Engineering an Antibody Interface Against a LysR Family Regulator

The target is a LysR family transcriptional regulator from Bacteroidota, possibly a single domain of it: MGYQIEFRHLKYFKVLAEELKFRTAAEKLFISQPDLTRQIKQMEDIFMVTLFNRSKRKVELTNAGNYHGGG

The starting antibody Fv, with its heavy and light chains each numbered sequentially, is: VH: QVQLVQSGAEVKKPGSSVKVSCKASGGIHDILQISWVRQAPGQGLEWMGWIIPFIGFPNYAQKFQGRVIITADESSNTAYMELNSLKSEDTAVYYCAKHLFYDKNSKGKHRAPVLDIWGQGTMVTVSS VL: DIVLTQTPLSLPVSLGDQASISCRSSQSLLHSDGKTYLHWYLQKPGQSPKLLIYKVSGRASGVPDRFSGSGSGTDFTLKISRVEAEDLGVYFCSQNRRPMIITFGAGTKLELK

Computed backbone of the complex, before any changes:
């Protein structure tokens, strides 16, 4: 597995940050939810940072993933 | 090959602000993560924070939280570091540096999260 | 905060000597992925720092094999088997174990006796 960030990682991040739901983001991107999850995890692994909190039933941007300064 | 070219030296008064620029050859979006690191005269290196330019999101060292603002501007292929409420202790050379995520010898198969390419440095002198 | 303590702060040598620089971390630098994120940079006089060693023992591109890194957990060593004139300067250890916070040691100045 490669550790190079690709443009689709950044695109998927942006859509997920707007939707804050994996299912709806995947639908908007015309990909499967498992594919979106895998790509977001790859991006988080490459940056060595958690960009989205996914505990329990909620998806939120972490401090590192929030470009407006809040969680 | 990516090169980072920084703005010129600045002389500032205490209480003012400075904004140092870091222009990337090949576009800022080709640089996935940039850190800012400073070095006071005769002293060591001090990490200030980083930004992931495409998502516009910085992370700051605790010491600088509240005083530093790190940004990137796509139209100018430039990252910026602004340091507010300057004190004489902020006199330093300020570097921008590009993160590398993978081992170049493995062509991306192995992680190597280091500061690979550094700008030439910008001297900021804070004196009354 | 993870603090890196380098010893010595100044290391006078003669050309051809073996040199050894220590970096000690206040916390283990082993990441949950099984890798150790301890790096070495060299700053020659008047220059920006340059990567020398990454992840304990990996040499950066173009770095001669007389440079070797070792260590684990909290204790790390950089060795130069035969010091050459171009090796003079300040050596910094650095860490970026998660969370994504980077710190540096204070530096070790390698200089001629």
């Amino acid at each position: 597995m490669g550790y190079q960030i690709e443009f689709r990682h950044l695109k998927y991040f942006k859509v997920l940050a707007e939707e804050l739901k994996f299912r709806t983001a995947a639908e908007k991107l015309f990909i499967s939810q498992p594919d979106l999850t895998r790509q977001i995890k790859q991006m988080e692994d490459i940056f060595m940072v958690t960009l989205f909190n996914r505990s329990k039933r909620k998806v939120e941007l972490t401090n590192a993933g929030n470009y407006h300064g809040g969680g | 090959q990516v090169q980072l070219v920084q703005s010129g030296a600045e002389v500032k008064k205490p209480g003012s602000s400075v904004k140092v620029s870091c222009k990337a050859s090949g576009g800022i979006h080709d640089i996935l993560q940039i850190s800012w690191v400073r070095q006071a005269p005769g002293q060591g290196l001090e990490w200030m924070g980083w930004i992931i330019p495409f998502i516009g999101f910085p992370n700051y060292a605790q010491k600088f939280q509240g005083r530093v603002i790190i940004t990137a501007d796509e139209s100018s292929n430039t990252a910026y570091m602004e340091l507010n409420s300057l004190k004489s202790e902020d006199t330093a050379v300020y570097y921008c540096a590009k993160h590398l995520f993978y081992d170049k010898n493995s062509k991306g198969k192995h992680r190597a999260p280091v500061l690979d390419i550094w700008g030439q440095g910008t001297m900021v002198t804070v004196s009354s | 905060d993870i603090v890196l303590t380098q010893t010595p702060l100044s290391l006078p040598v003669s050309l051809g000597d073996q040199a050894s620089i220590s970096c000690r971390s206040s916390q283990s630098l082993l990441h949950s992925d099984g890798k150790t994120y301890l790096h070495w940079y060299l700053q020659k006089p008047g220059q920006s720092p340059k990567l020398l060693i990454y992840k304990v023992s990996g040499r950066a591109s173009g770095v001669p094999d007389r440079f070797s890194g070792s260590g684990s957990g909290t204790d790390f060593t950089l060795k130069i088997s035969r010091v050459e004139a171009e090796d003079l300067g300040v050596y910094f250890c650095s860490q970026n174990r998660r969370p994504m916070i980077i710190t540096f040691g204070a530096g070790t100045k390698l200089e001629l006796k």

Nothing here has been measured, and every structure and change in binding is a model's prediction.

The first mutant changes heavy leucine 32 to proline and heavy phenylalanine 101 to aspartate, and it is predicted to weaken binding. In the starting design, heavy Leu32 rests against target Ile5, while heavy Phe101 covers target Ile46 and Phe47. The mutant cannot be placed reliably on the target. A charge probably suits this oily patch poorly, and proline may also distort CDR-H1.

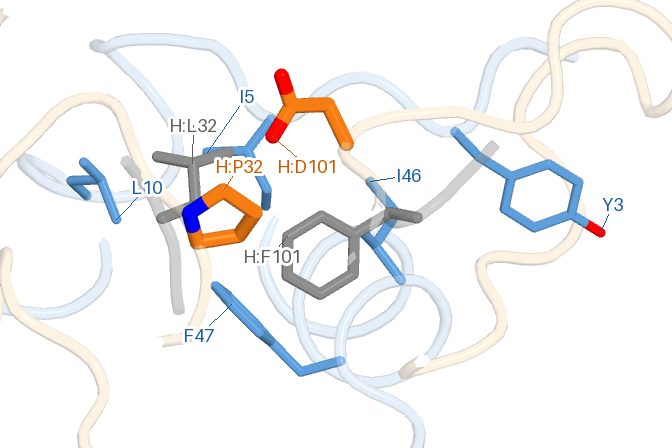
Heavy leucine 32 to proline and phenylalanine 101 to aspartate are overlaid on the earlier pose near target Ile5, Ile46 and Phe47, with old side chains gray, new ones orange and target residues blue. Each close-up shows one of several predicted models, with close polar atoms joined by dashes; a bond that most other predictions lack is treated as absent in the text.

Changing heavy isoleucine 52 to valine and heavy phenylalanine 57 to tyrosine is also predicted to weaken binding. Both sit in CDR-H2, where heavy Ile52 touches target Phe47 and heavy Phe57 lies along target Asn63, Ala64, Gly65 and Tyr67. The mutations only remove a carbon and add a hydroxyl, but no dependable complex emerges to show which matters.

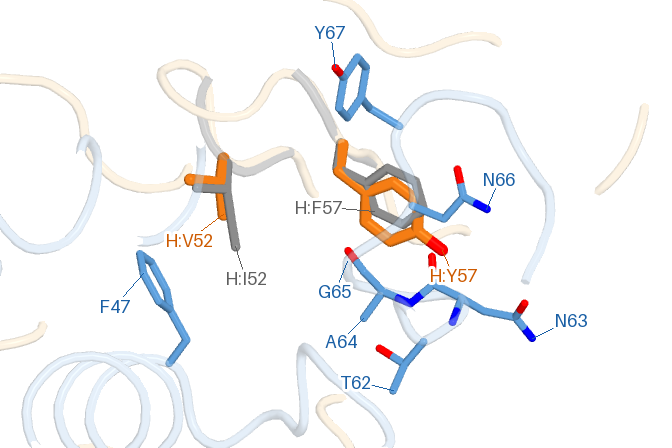
Heavy isoleucine 52 to valine and phenylalanine 57 to tyrosine are overlaid on the earlier pose beside target Phe47, Asn63 and Tyr67.

The next mutant pairs heavy leucine 32 to glutamate with heavy tryptophan 50 to tyrosine. It is predicted to weaken binding, and its placement is uncertain. Heavy Trp50 only grazes target Ala64, so the likelier cause is a carboxylate replacing the leucine beside target Ile5.

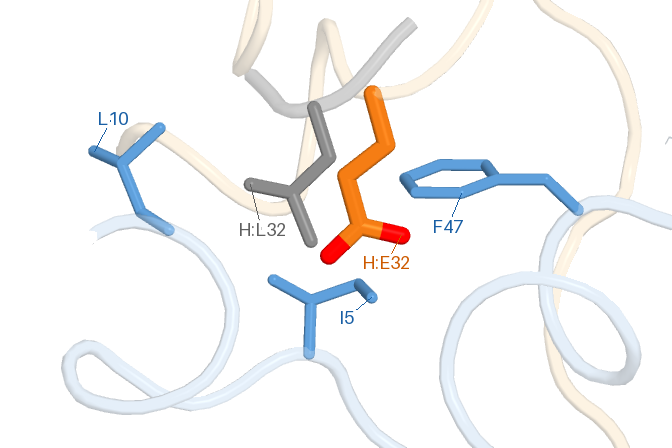
Heavy leucine 32 to glutamate is shown with target Ile5, Leu10 and Phe47.

Heavy phenylalanine 57 to valine, together with heavy arginine 111 to asparagine, is predicted to weaken binding, leaving the starting design as the current lead. Heavy Arg111 in CDR-H3 packs against target Tyr3 and Met48 and holds target Asp45 through a salt bridge and a hydrogen bond to its backbone. The new contacts are unresolved, but asparagine cannot supply that charge, and valine offers much less surface than a ring.

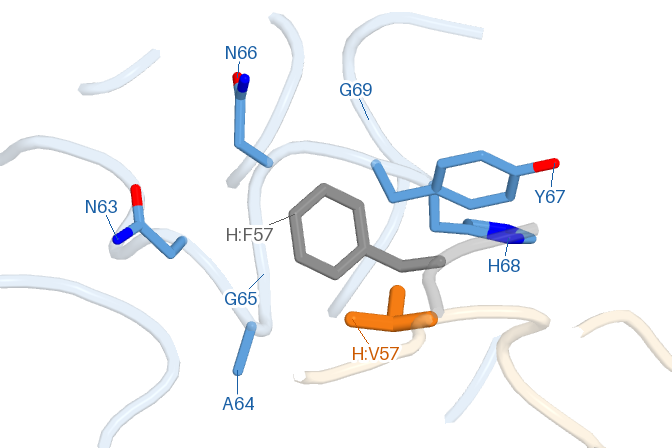
Heavy phenylalanine 57 to valine is shown along target Asn63 through Gly69.

A mutant carrying heavy phenylalanine 101 to leucine and light proline 99 to aspartate is predicted to strengthen binding greatly and becomes the current lead. Heavy Leu101 keeps the contact with target Phe47 but releases Ile46. Light Pro99 has no lasting contact, whereas light Asp99 makes a backbone-to-backbone hydrogen bond with target Met48 and also bonds to the backbone of target Thr50. Elsewhere, CDR-H2 reaches target Lys14 and Leu61. Replacing proline frees a backbone amide and may help CDR-L3 pair with the target's main chain, although the effects of the two mutations cannot be separated.

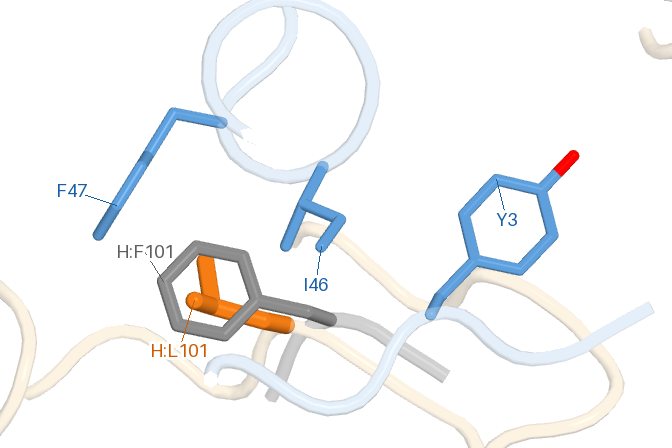
Heavy phenylalanine 101 to leucine is shown with target Tyr3, Ile46 and Phe47.

Adding heavy phenylalanine 54 to methionine and heavy tyrosine 102 to arginine is predicted to strengthen binding further, and both are carried forward. Heavy Phe54 contacts target Phe7, Leu10 and Lys14, while methionine settles on target Ile5 and Leu10. Heavy Arg102 retains the tyrosine's contact with target Tyr3 but not with Gln4. Heavy Ile55 moves from target Leu10 to Met43 and Leu51, heavy Leu32 leaves target Ile5, and heavy Gln33 trades packing against target Phe47 for a bond to its backbone. The flexible methionine may let CDR-H2 fit this hydrophobic surface more closely.

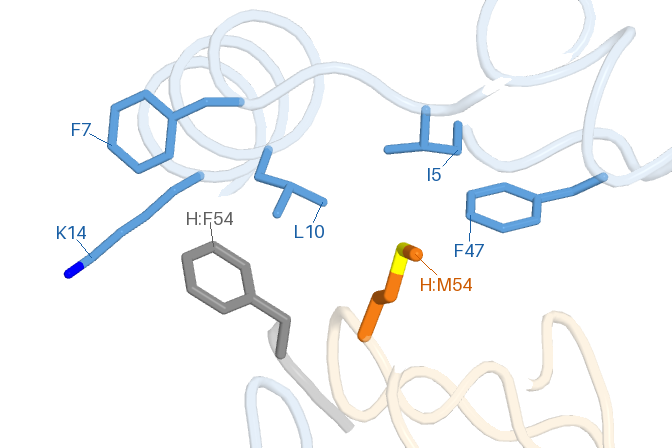
Heavy phenylalanine 54 to methionine is shown among target Ile5, Phe7, Leu10 and Lys14.

The combination of heavy proline 58 to arginine and heavy arginine 111 to asparagine is predicted to weaken binding. Heavy Arg58 reaches target Asn66 and hydrogen-bonds to target His68, but the proline's backbone bond to target Asn63 disappears. Heavy Asn111 still touches target Met48 and bonds to the backbone of target Asp45, without the salt bridge. The new polar contacts apparently fail to make up for those lost.

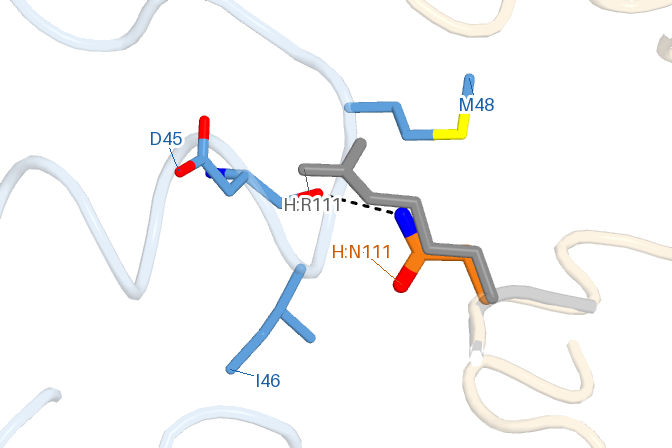
Heavy arginine 111 to asparagine is shown near target Asp45, Ile46 and Met48, with the old binder laid onto the new pose.

Mutating heavy isoleucine 55 to tyrosine and heavy glycine 108 to glutamate is predicted to weaken binding sharply. Heavy Ile55 nestles among target Phe13, Met43 and Leu51, and heavy Gly108 just brushes target Tyr3. The mutant has no trustworthy bound structure. Tyrosine may be too bulky for the isoleucine's niche, or CDR-H3 may need the backbone freedom of glycine.

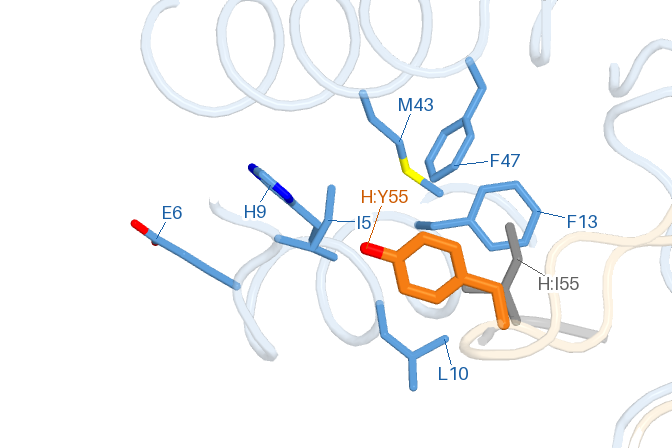
Heavy isoleucine 55 to tyrosine is shown with target Leu10, Phe13, Met43 and Phe47.

Next come heavy arginine 102 to leucine and light methionine 100 to isoleucine, a pair that is predicted to weaken binding. Heavy Arg102 lies against target Tyr3 and light Met100 against target Met48 and Val49, yet neither replacement holds a stable contact. Light Asp99 also loses its bond to the backbone of target Thr50. Hydrophobicity alone seems insufficient at these positions.

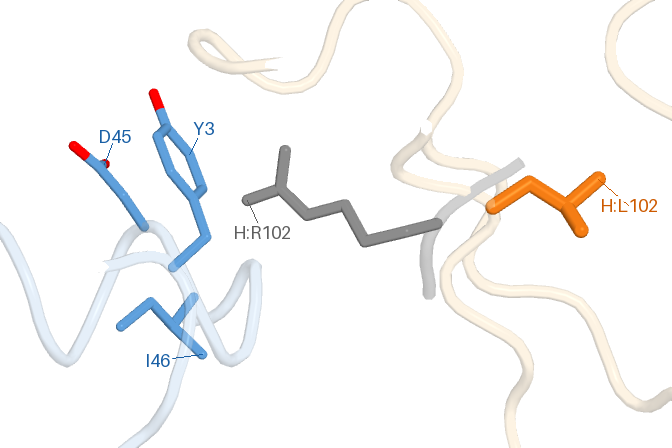
Heavy arginine 102 to leucine is shown with target Tyr3, Asp45 and Ile46.

With heavy phenylalanine 57 to isoleucine and heavy leucine 101 to asparagine, binding is predicted to weaken greatly. In the current lead, heavy Phe57 spans target Phe13, Leu51 and Asn63, but isoleucine reaches only Phe13. Heavy Asn101 loses the leucine's hold on target Phe47 and Met48, and the antibody shifts. As with aspartate earlier, a polar group at heavy position 101 probably matches its nonpolar neighbors badly.

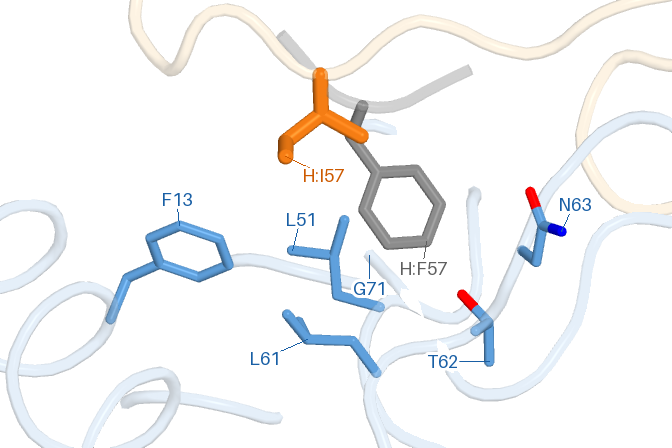
Heavy phenylalanine 57 to isoleucine is shown with target Phe13, Leu51, Leu61 and Asn63.

Another mutant joins heavy isoleucine 52 to tyrosine with light aspartate 99 to glycine and is predicted to weaken binding severely. Heavy Ile52 packs against target Phe47, and light Asp99 now bonds to both the backbone and the side chain of target Thr50. No convincing arrangement is found for the mutant. Tyrosine could crowd the target's ring, while glycine removes a hydrogen-bonding side chain and may loosen CDR-L3.

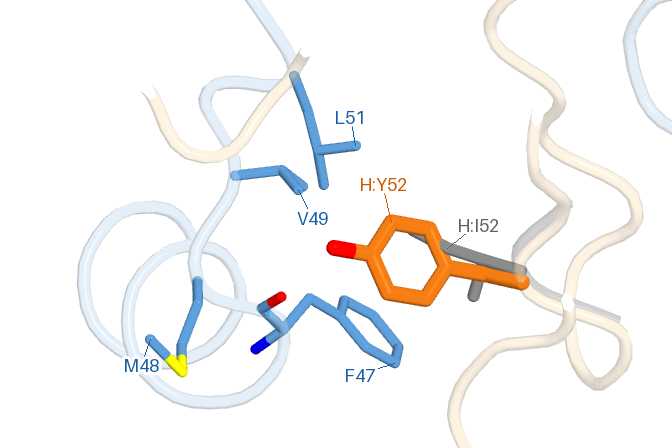
Heavy isoleucine 52 to tyrosine is overlaid on the earlier pose beside target Phe47, Val49 and Leu51.

Changing heavy glutamine 33 to isoleucine and light methionine 100 to asparagine is predicted to strengthen binding, and this mutant becomes the current lead. The two positions exchange roles. Heavy Ile33 packs against target Phe47 in place of the glutamine's bond to its backbone. Light Asn100 gives up the methionine's packing on target Val49 and Met48 and takes over the bond to the backbone of target Thr50 from light Asp99. As the antibody resettles, heavy Phe57 gains target Leu61 and heavy Arg111 gains target Tyr3. Each new side chain plausibly suits its surroundings, with hydrocarbon against a ring and an amide against the main chain.

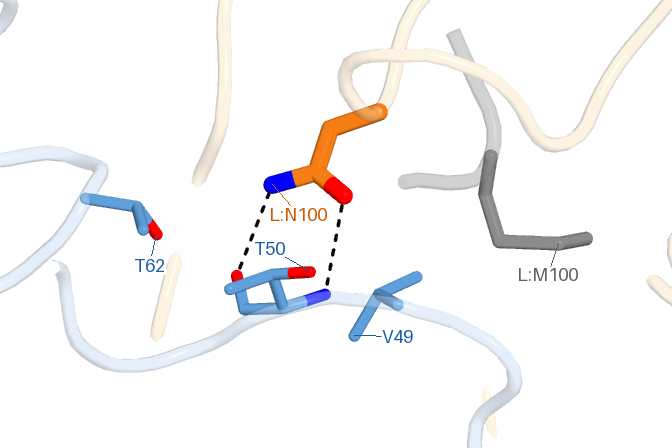
Light methionine 100 to asparagine is shown near target Val49, Thr50 and Thr62, with the old binder laid onto the new pose.

Heavy leucine 32 to alanine, combined with heavy phenylalanine 57 to lysine, is predicted to weaken binding greatly. The alanine preserves the contact that heavy Leu32 now makes with target Phe47. The lysine, however, keeps none of the ring's packing against target Phe13, Leu51, Leu61 and Asn63. The antibody moves, and heavy Pro58 loses its bond to target Asn63. These changes point to the charge facing a largely hydrophobic patch as the likelier problem.

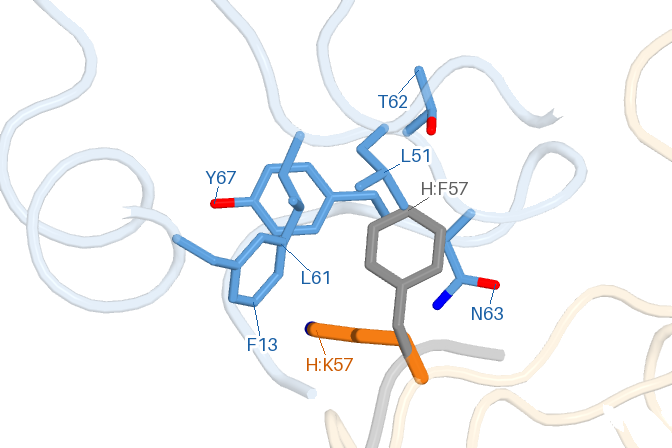
Heavy phenylalanine 57 to lysine is shown with target Phe13, Leu51, Leu61 and Asn63.

The mutant with heavy isoleucine 52 to alanine and heavy glycine 108 to threonine is likewise predicted to weaken binding sharply. Heavy Ala52 still touches target Phe47, and heavy Thr108 loses only a glancing contact with target Tyr3, so the local contacts do not explain the size of the effect. An accompanying shift may matter more, since it separates heavy Leu101 from target Met48 and breaks the bond from light Asn100 to target Thr50.

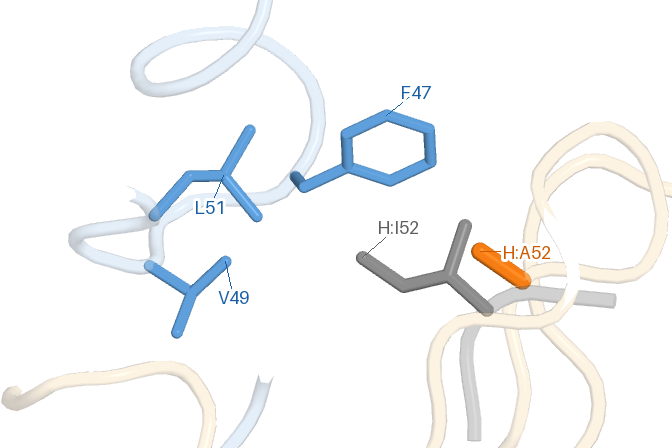
Heavy isoleucine 52 to alanine is shown with target Phe47, Val49 and Leu51.

Mutating heavy arginine 111 to lysine and heavy proline 113 to asparagine is predicted to weaken binding by a wide margin. Lysine keeps the positive charge and the contact with target Met48, but it loses the salt bridge to target Asp45, the bonds to the backbones of target Asp45 and Ile46, and the packing on target Tyr3. Heavy Asn113 only skims target Met48, where proline packs against it. Charge alone seems a poor substitute for arginine's flat guanidinium group, which can donate hydrogen bonds over a broader span.

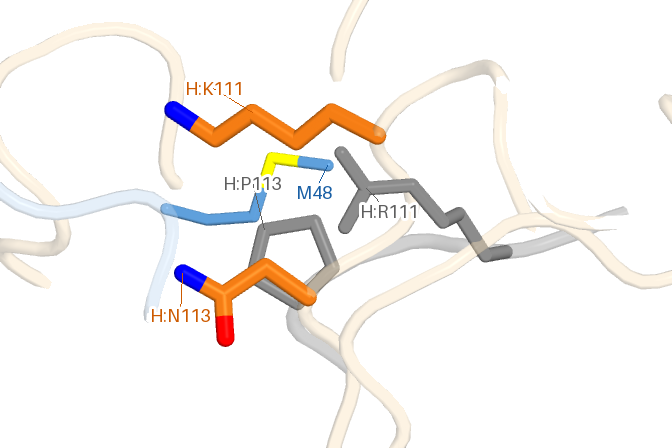
Heavy arginine 111 to lysine and proline 113 to asparagine are shown near target Met48, with the old binder laid onto the new pose.

When heavy phenylalanine 57 to valine accompanies heavy asparagine 59 to tyrosine, binding is predicted to weaken greatly. Heavy Val57 touches target Phe13 and Tyr67 but misses Leu51, Leu61 and Asn63. Heavy Tyr59 packs against target Thr62 and Asn63, whereas the asparagine merely grazes target Asn66. The antibody shifts and heavy Pro58 again loses its backbone bond, suggesting that a nearby ring cannot stand in for heavy Phe57.

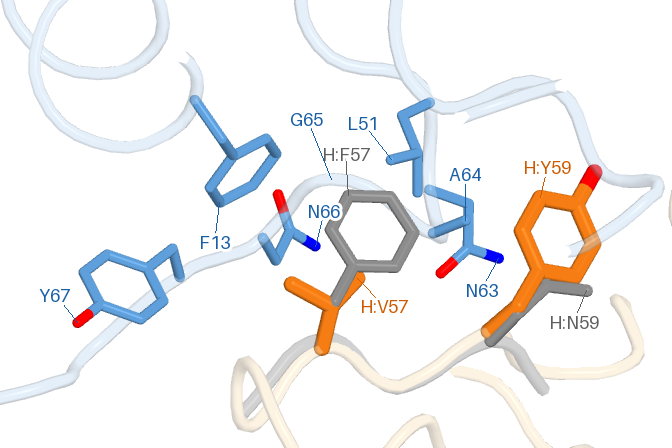
Heavy phenylalanine 57 to valine and asparagine 59 to tyrosine are shown with target Phe13, Leu51, Asn63 and Tyr67.

Pairing heavy asparagine 59 to leucine with light asparagine 100 to threonine is predicted to weaken binding severely. Heavy Leu59 gains packing against target Asn63, but light Thr100 loses the bond to the backbone of target Thr50 and finds no other steady partner. Like the isoleucine tried there earlier, threonine branches close to the main chain and may lack the shape or reach to engage the target.

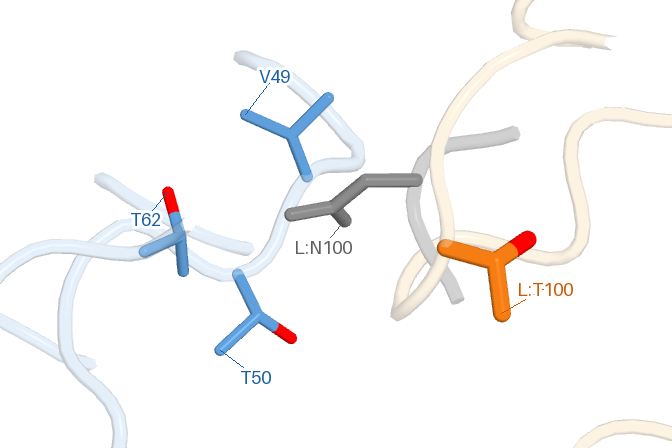
Light asparagine 100 to threonine is shown with target Val49, Thr50 and Thr62.

The best design overall is therefore the current lead, which carries heavy Ile33, Met54, Leu101 and Arg102 with light Asp99 and Asn100. Its interface is modelled with confidence, and it is predicted to bind far more strongly than the starting design.

Its sequence is: VH: QVQLVQSGAEVKKPGSSVKVSCKASGGIHDILIISWVRQAPGQGLEWMGWIIPMIGFPNYAQKFQGRVIITADESSNTAYMELNSLKSEDTAVYYCAKHLLRDKNSKGKHRAPVLDIWGQGTMVTVSS VL: DIVLTQTPLSLPVSLGDQASISCRSSQSLLHSDGKTYLHWYLQKPGQSPKLLIYKVSGRASGVPDRFSGSGSGTDFTLKISRVEAEDLGVYFCSQNRRDNIITFGAGTKLELK

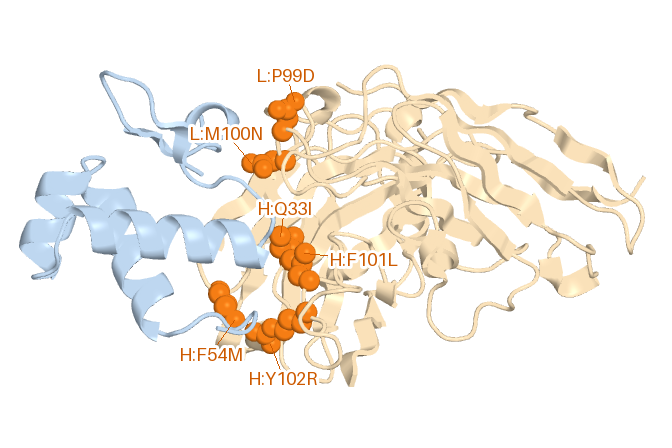
The whole final complex shows the target in pale blue and the antibody in pale orange, with side chains that differ from the start as orange spheres.

The predictions favor a binder that surrounds target Phe47 and Met48 with closely fitting, mostly nonpolar side chains. Heavy Leu32, Ile33, Ile52 and Leu101 meet the ring, while heavy Leu101, Arg111 and Pro113 join light Tyr37 and Arg97 around the methionine. On the adjoining surface, they favor flexible heavy Met54 against target Ile5 and Leu10, compact heavy Ile55 against target Phe13 and Met43, and aromatic heavy Phe57 across target Phe13, Leu51 and Leu61. The preferred polar anchors are heavy Arg111 at target Asp45, light Asn100 at the backbone of target Thr50, and the backbone of heavy Pro58 at target Asn63.

The predictions discourage charged or polar residues at heavy position 101, resizing heavy Ile52, enlarging heavy Ile55, replacing heavy Phe57 or Arg111, and beta-branched residues at light position 100. Because every mutant carries two mutations, each of these single-position preferences remains an inference.